Designing a minibinder against a fruit fly rhodanese domain protein

Our target was a rhodanese domain-containing protein from Drosophilinae, the fruit fly subfamily, and the sequence used may be just one domain of it.

Target sequence: MLLRSCMVALRATSSKVTFHSAVNPQRLTLIPARNLQQRFYSSNSPVIGIVDYDVVKKLPSEPQKLLIDVREPDELKETGQIPSSINIPLGVVSQELATSEQAFKSKYGRDKPKPDTEIIFHCKIGRRSLKAAEAATALGYKKVSNYEGSWLDWAEREGLPK

The site combined the target's N-terminal stretch, where greasy side chains are interspersed with arginines, and a largely charged patch of helices and loops further along the chain. Against it we had an 86-residue minibinder that made contact through three helices.

Starting design: NLKKLKKEIKMEEFLELVLEFILTIDLFIEILKKNGMKFSSEHRSEYYDFSDEMYYEIHDKFGDNEEKMDIFNETDDEMYKLAENV

Co-folded model of the target and the binder:
């Protein structure tokens, strides 16, 4: 609500003030330079898989796989969640996956994943969940995938609120 | 020359969208600070709703340009870090 009000207010006044005069020049340093050499560097990390609705729809019959919704809890309150998923908000994914097996099981009702457990991340549109997948790979998880269509794709196919 | 001009107009259009994103979040952060507010879970949800909307707007026009999409995504990461520290 507050952030949307900021956007509305800015757009209403920007018709009277150009973006050139409103922009703090120091913010331009936040737009990073890109080069192909950084993208060419390979890592020994596993490739993050991409899964679709059909893979995710079968998960209730595949209890050895773990589906993690990385949205904020109030988003789940508004829309619901995918069956069999657990909720670990993006900001705490690394922390929660580093907890003890007992703490994880107590909190989520699921066994803490092992390094070879297939883990699928999703969020609203697939952007946050890719970051979560990268974080899990950095922790040593080898079988990590992103449901790119995420909640929007699921809700559309299931006829649910987005 | 027309091809070059069209390319320059698209670059300016992209930068205007990214700068609008930055300025909106800067204003949001300023208001939080001036009112002594912390960046809460509800603000995180608001942030992601806004950043996803801007992503779609930018993707609609520039989605086939991997470099531009990466620039936006990295800018989003940096702006989130600024908001998170409030």
């Amino acid at each position: 609500m507050l952030l949307r009000s900021c956007m509305v207010a800015l757009r209403a006044t920007s018709s009277k003030v150009t973006f050139h005069s409103a922009v703090n020049p120091q913010r331009l340093t936040l737009i990073p330079a890109r080069n192909l050499q950084q993208r060419f560097y390979s890592s020994n990390s596993p490739v993050i898989g991409i899964v679709d609705y059909d893979v995710v729809k079968k998960l209730p019959s595949e209890p050895q796989k773990l589906l993690i919704d990385v949205r904020e809890p109030d988003e789940l309150k508004e829309t619901g969640q995918i069956p069999s998923s657990i909720n670990i908000p993006l900001g705490v994914v690394s922390q929660e996956l580093a907890t003890s097996e007992q703490a994880f099981k107590s909190k989520y009702g699921r066994d803490k994943p092992k390094p070879d457990t297939e883990i699928i991340f999703h969020c609203k549109i697939g952007r946050r969940s890719l970051k979560a997948a990268e974080a899990a790979t950095a922790l040593g998880y080898k079988k990590v995938s992103n449901y790119e269509g995420s909640w929007l794709d699921w809700a559309e196919r299931e006829g649910l609120p987005k | 020359n027309l091809k070059k001009l069209k390319k320059e107009i698209k670059m300016e259009e992209f930068l205007e969208l990214v700068l609008e994103f930055i300025l909106t979040i800067d204003l949001f952060i300023e208001i939080l600070k001036k009112n002594g507010m912390k960046f809460s879970s509800e603000h995180r949800s608001e942030y992601y709703d806004f950043s996803d909307e801007m992503y779609y707007e930018i993707h609609d026009k520039f989605g086939d340009n991997e470099e531009k999409m990466d620039i936006f995504n990295e800018t989003d990461d940096e702006m989130y870090k600024l908001a998170e520290n409030v």

All the structures and outcomes here were predicted by computer, and none was measured. In each round, a script altered the best design so far, which we will call the working design.

1. We began on the binder's third helix with E67K and D70F. E67 had rested against the target's R34, and D70 had formed salt bridges with its R34 and R39. The binder with these changes was predicted to be a far weaker hit than the working design. It could not be placed on the target with confidence. Removing two acids and adding a positive charge beside arginines probably spoiled the charge match, though we could not divide the blame.

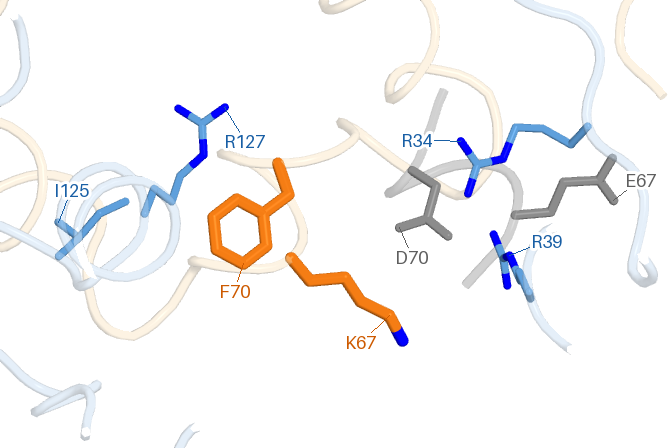
D70F and E67K, laid onto the earlier pose near target R34 and R39, with old side chains gray, new ones orange and target residues blue. The close-ups each come from a single predicted structure, whose polar contacts are dashed; the description keeps to bonds found in a majority of the models.

2. Next came S51Q, on the second helix, and E66Q, on the third. S51 had only grazed the target's R127, while E66 had held its R39 through packing, a salt bridge and a backbone hydrogen bond. The computed binding outlook was strongly negative. Q51 still only grazed R127, Q66 found no lasting partner, and the binder's D52 lost its salt bridge to R127. Glutamine has glutamate's shape without its charge, so lost attraction was plausible, but either change could have been responsible.

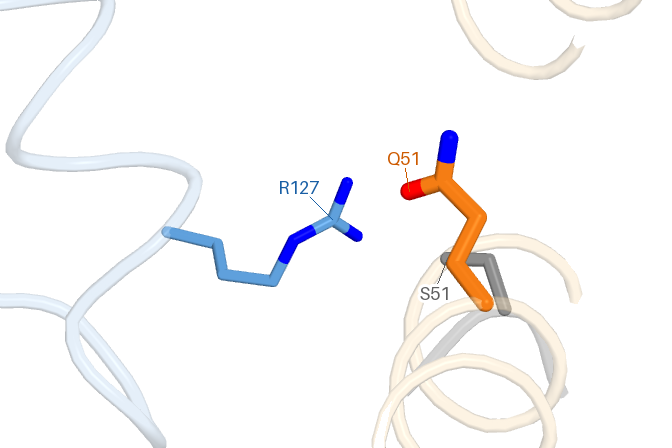
S51Q beside the target's R127.

3. E46F was a single change on the second helix. E46 had lain against the target's M1, L2 and L3 and hydrogen-bonded to their backbone. In the prediction, the variant looked like a much worse binder than the working design. No reliable binding arrangement emerged. A ring might seem suited to such greasy neighbors, but phenylalanine cannot accept hydrogen bonds from the exposed backbone amides at a helix's start, and that was probably glutamate's job.

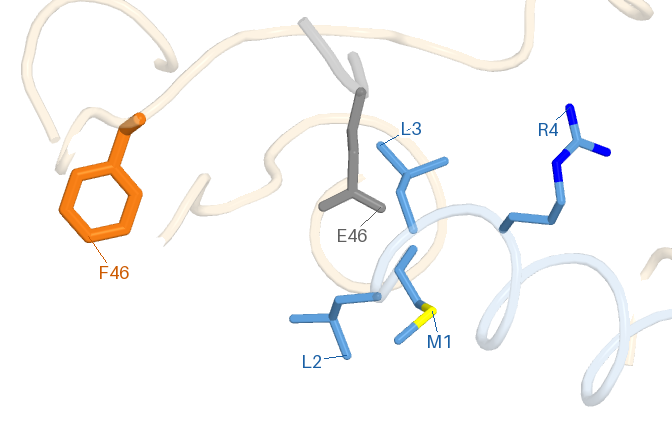
E46F, laid onto the earlier pose by the target's M1, L2, L3 and R4.

4. We returned to the third helix for F72Y and E74Y. The binder's F72 had scarcely reached the target's R127, while its E74 had touched P32 and formed a salt bridge with R34. With these changes, the expectation was that affinity would fall sharply. The complex was too uncertain to read new contacts from. Losing the acid beside R34 may have mattered, or the added hydroxyl at 72 may have disturbed the binder's own packing.

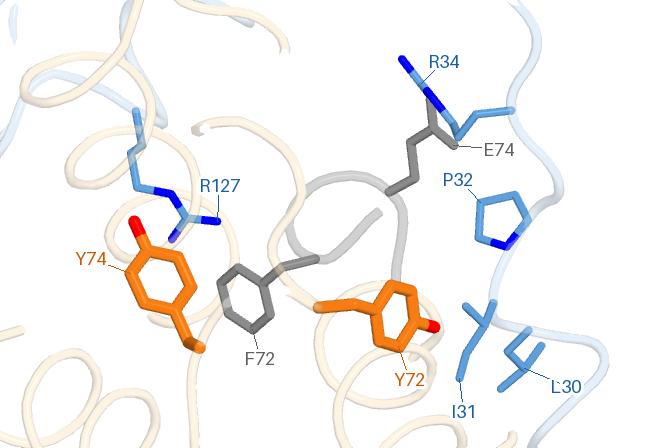
F72Y and E74Y, laid onto the earlier pose near the target's P32, R34 and R127.

5. F50Y added a hydroxyl to a second-helix ring that had sat against the target's L3 and M7. The predicted call was no real difference. Tyrosine kept the same partners, which suggested that the ring did the work and the hydroxyl was merely tolerated. We stayed with the starting design.

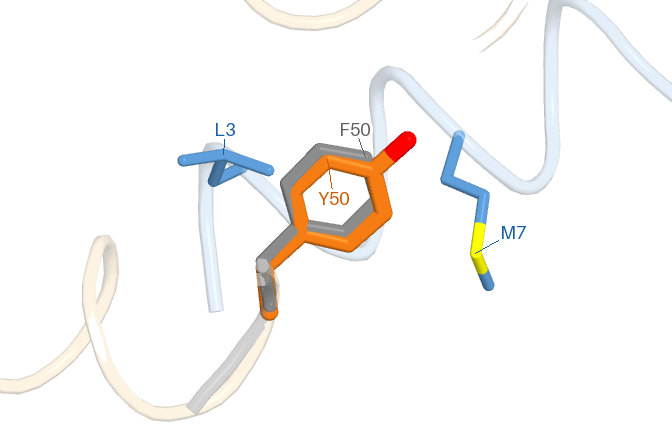
F50Y with the target's L3 and M7.

6. Further along that helix, Y56L replaced a tyrosine that had touched the target's I125 and L152. Introduced into the binder, it gave an improved predicted affinity. Leucine kept I125 and let go of L152. Elsewhere, binder L19 met target F19, and binder D49 and D52 gained salt bridges to R4 and R128, although Y47 lost the target's L3 and E57 lost its R11. Perhaps the smaller side chain let the helix settle more comfortably. Y56L joined the working design.

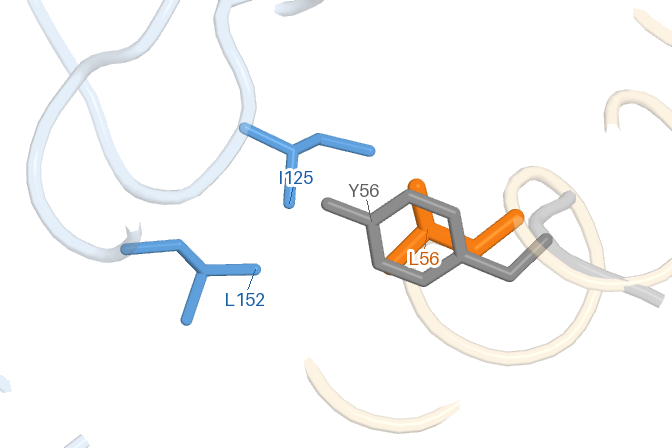
Y56L with the target's I125 and L152.

7. Y48H and E74L came together. In the working design, Y48 on the second helix had leaned on the target's R128, and E74 on its P32. This binder was modelled as a much weaker hit than the working design. It had no dependable position on the target. Histidine offers an arginine less aromatic surface, and leucine, like tyrosine in round 4, removed the charge at 74. Either could have contributed.

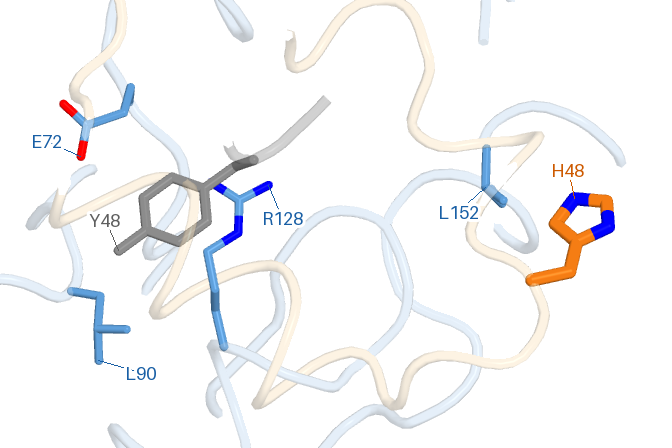
Y48H, laid onto the earlier pose among the target's E72, L90, R128 and L152.

8. E67V and N73T both lay on the third helix, where E67 had touched the target's R34 and N73 had hydrogen-bonded to its R127. The predicted binding outlook was decidedly negative. Again, we had no trustworthy complex. Valine and threonine branch close to the backbone and tend to suit helices poorly, so a less stable helix was one possible cause, and loss of the original contacts another.

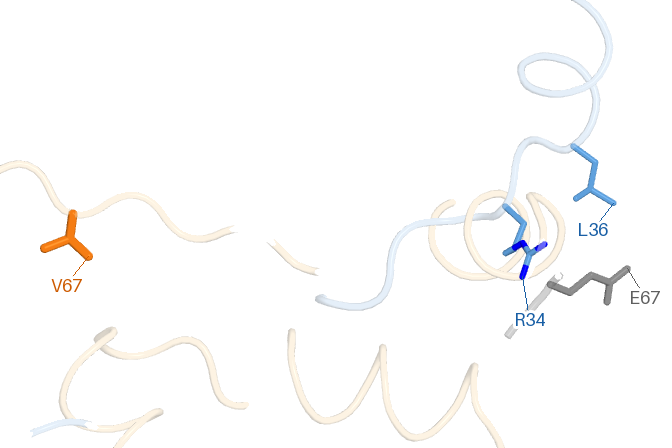
E67V, laid onto the earlier pose near the target's R34 and L36.

9. On the first helix, T24Q lengthened a side chain that had nestled against the target's C6 and M7. The variant looked, by prediction, like neither a better nor a worse binder. Glutamine traded C6 for L10 and hydrogen-bonded to the backbone of M7, while the binder's E57 regained its salt bridge to R11. These extra contacts brought no clear benefit, and we kept threonine.

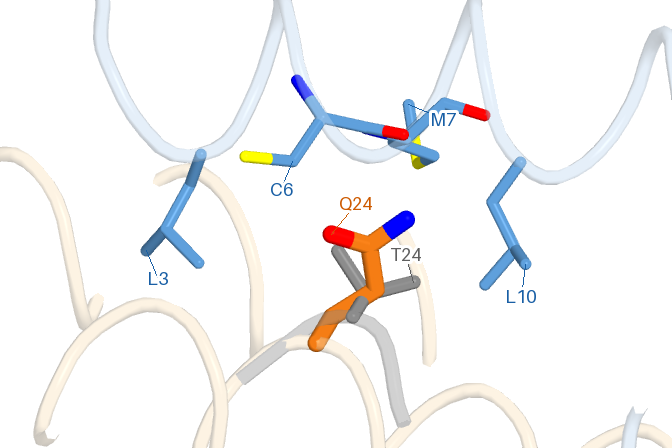
T24Q among the target's L3, C6, M7 and L10.

10. R44S and S51N both fell on the second helix. R44 had packed against the target's E72 and formed a salt bridge with it, while S51 had just brushed R127. With this pair, affinity was expected to drop steeply. S44 still touched E72 but could not pair with its charge, and N51 had no consistent partner. The binder shifted, its D49 and D52 lost their bridges to K124 and R127, and D52 came near the target's like-charged E75. R44 may have held the helix in register, though it was not changed alone.

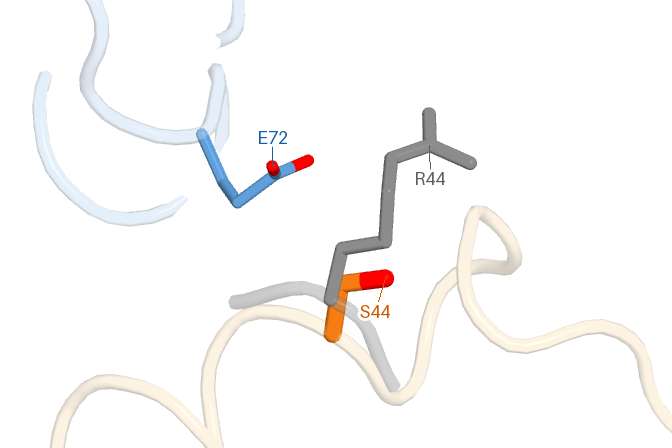
R44S beside the target's E72.

11. E46M and D49Y replaced two acids on that helix. E46 had covered the target's M1, L2 and L3, hydrogen-bonding to the L2 backbone, and D49 had bridged to its R4 and K124. The computed call was much worse. The binder moved, leaving M46 without a stable contact and Y49 against the target's E75, and binder E20 lost its salt bridge to R11. As in round 3, a greasy residue at 46 apparently could not replace the backbone interaction, though losing D49 may also have hurt.

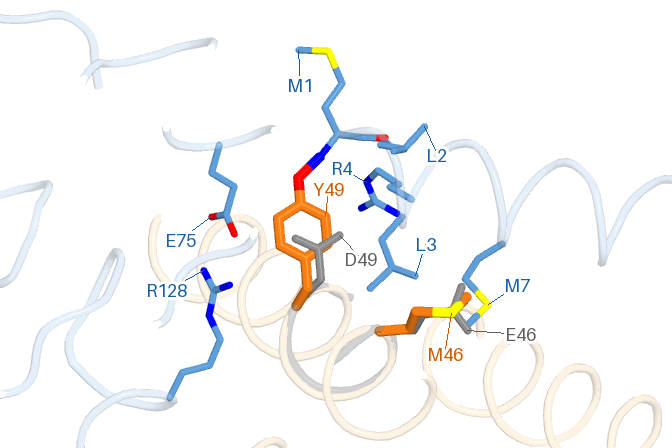
E46M and D49Y, with the old binder laid onto the new pose, near the target's M1, L2, L3, R4 and E75.

12. R44A and S51F revisited the arginine paired with the target's E72 and the serine at the fringe of its R127. Together they gave a predicted affinity that was badly compromised. No convincing placement was found. As in round 10, the charge at 44 was gone, but every replacement of S51 had also come in a poor variant, so crowding there remained another explanation.

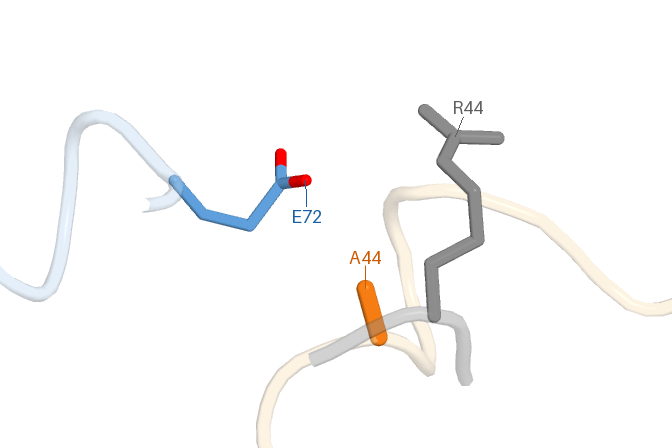
R44A, laid onto the earlier pose beside the target's E72.

13. V18I slightly enlarged a first-helix residue that had touched the target's I31. This binder came out as a comparable predicted hit to the working design. Isoleucine made no persistent contact with the target, which suggested that this contact contributed little. Valine stayed.

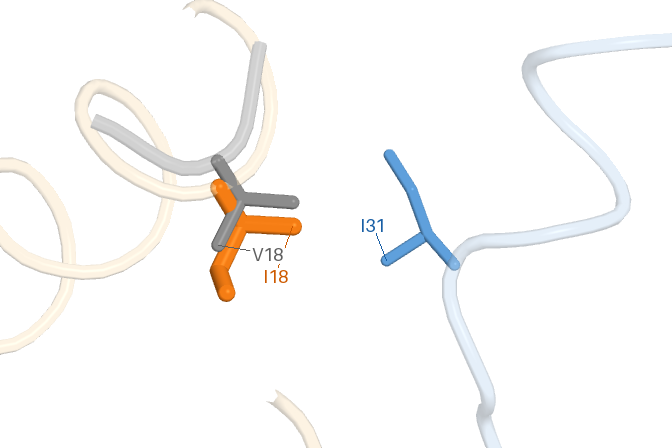
V18I near the target's I31.

14. T24W put a large ring where threonine had met the target's C6 and M7. The modelled binding outlook was about neutral. Tryptophan kept both partners and added L10, but the binder's L23, L27 and F28 lost contact with the target's L10, C6 and L2, respectively. Gains and losses may have cancelled, and we did not carry it forward.

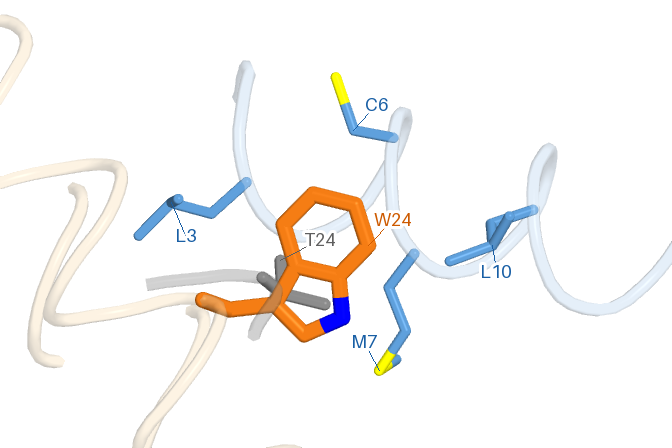
T24W among the target's L3, C6, M7 and L10.

15. S45A and F50Y were combined on the second helix. S45 had hovered at the edge of the target's E72, D74 and E75, and F50 had rested on its L3 and M7. The variant was predicted to be a better binder than the working design. A45 now packed against E72, Y50 kept the ring's partners, and binder L19 and L23 reached the target's H20 and V23. Alanine favors helices and may have steadied this one. However, S45A was never tried alone, and F50Y had been neutral only before Y56L, so the credit stayed with the pair. Both were kept.

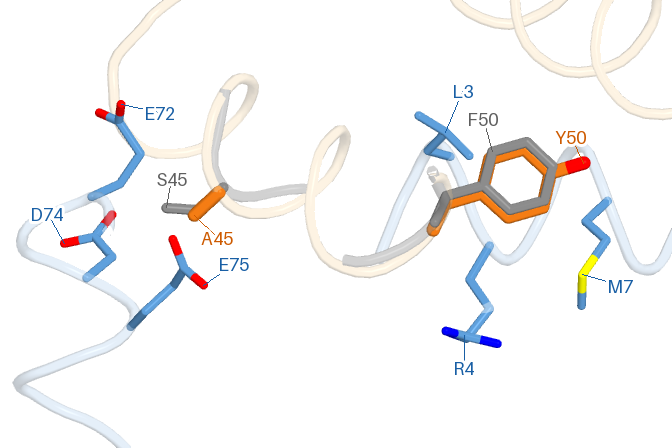
F50Y and S45A near the target's L3, M7, E72, D74 and E75.

The best design overall therefore carried S45A, F50Y and Y56L. It was predicted to bind better than the start, with a confidently modelled interface.

Final design: NLKKLKKEIKMEEFLELVLEFILTIDLFIEILKKNGMKFSSEHRAEYYDYSDEMYLEIHDKFGDNEEKMDIFNETDDEMYKLAENV

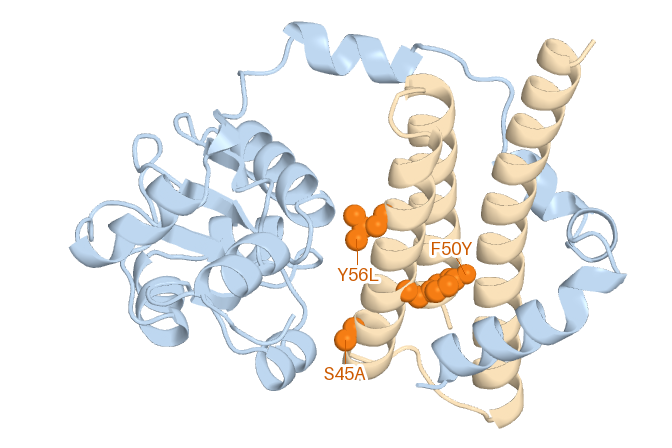
The final complex, with the target pale blue, the binder pale orange and side chains that differ from the start as orange spheres.

So what did this target want? The predictions favored a greasy first helix, with binder L19, L23, L27 and F28 against the target's N-terminal region, and either phenylalanine or tyrosine at 50 over its L3 and M7. They preferred leucine to tyrosine at 56, beside target I125, and favored alanine at 45 in company with Y50. Binder positions 18 and 24 tolerated the changes tried, without gain.

Around that packing, the predictions favored matched polar groups. The clearest case was glutamate at binder position 46, against the backbone at the target's N-terminus. Paired changes also argued, less directly, for keeping R44 opposite target E72, D49 between target R4 and K124, and the third helix's acids toward target R34 and R39, along with Y48, a small residue at 51, and N73. Above all, they argued against trading those charges for neutral or greasy side chains, since every variant that did so was predicted to bind far worse.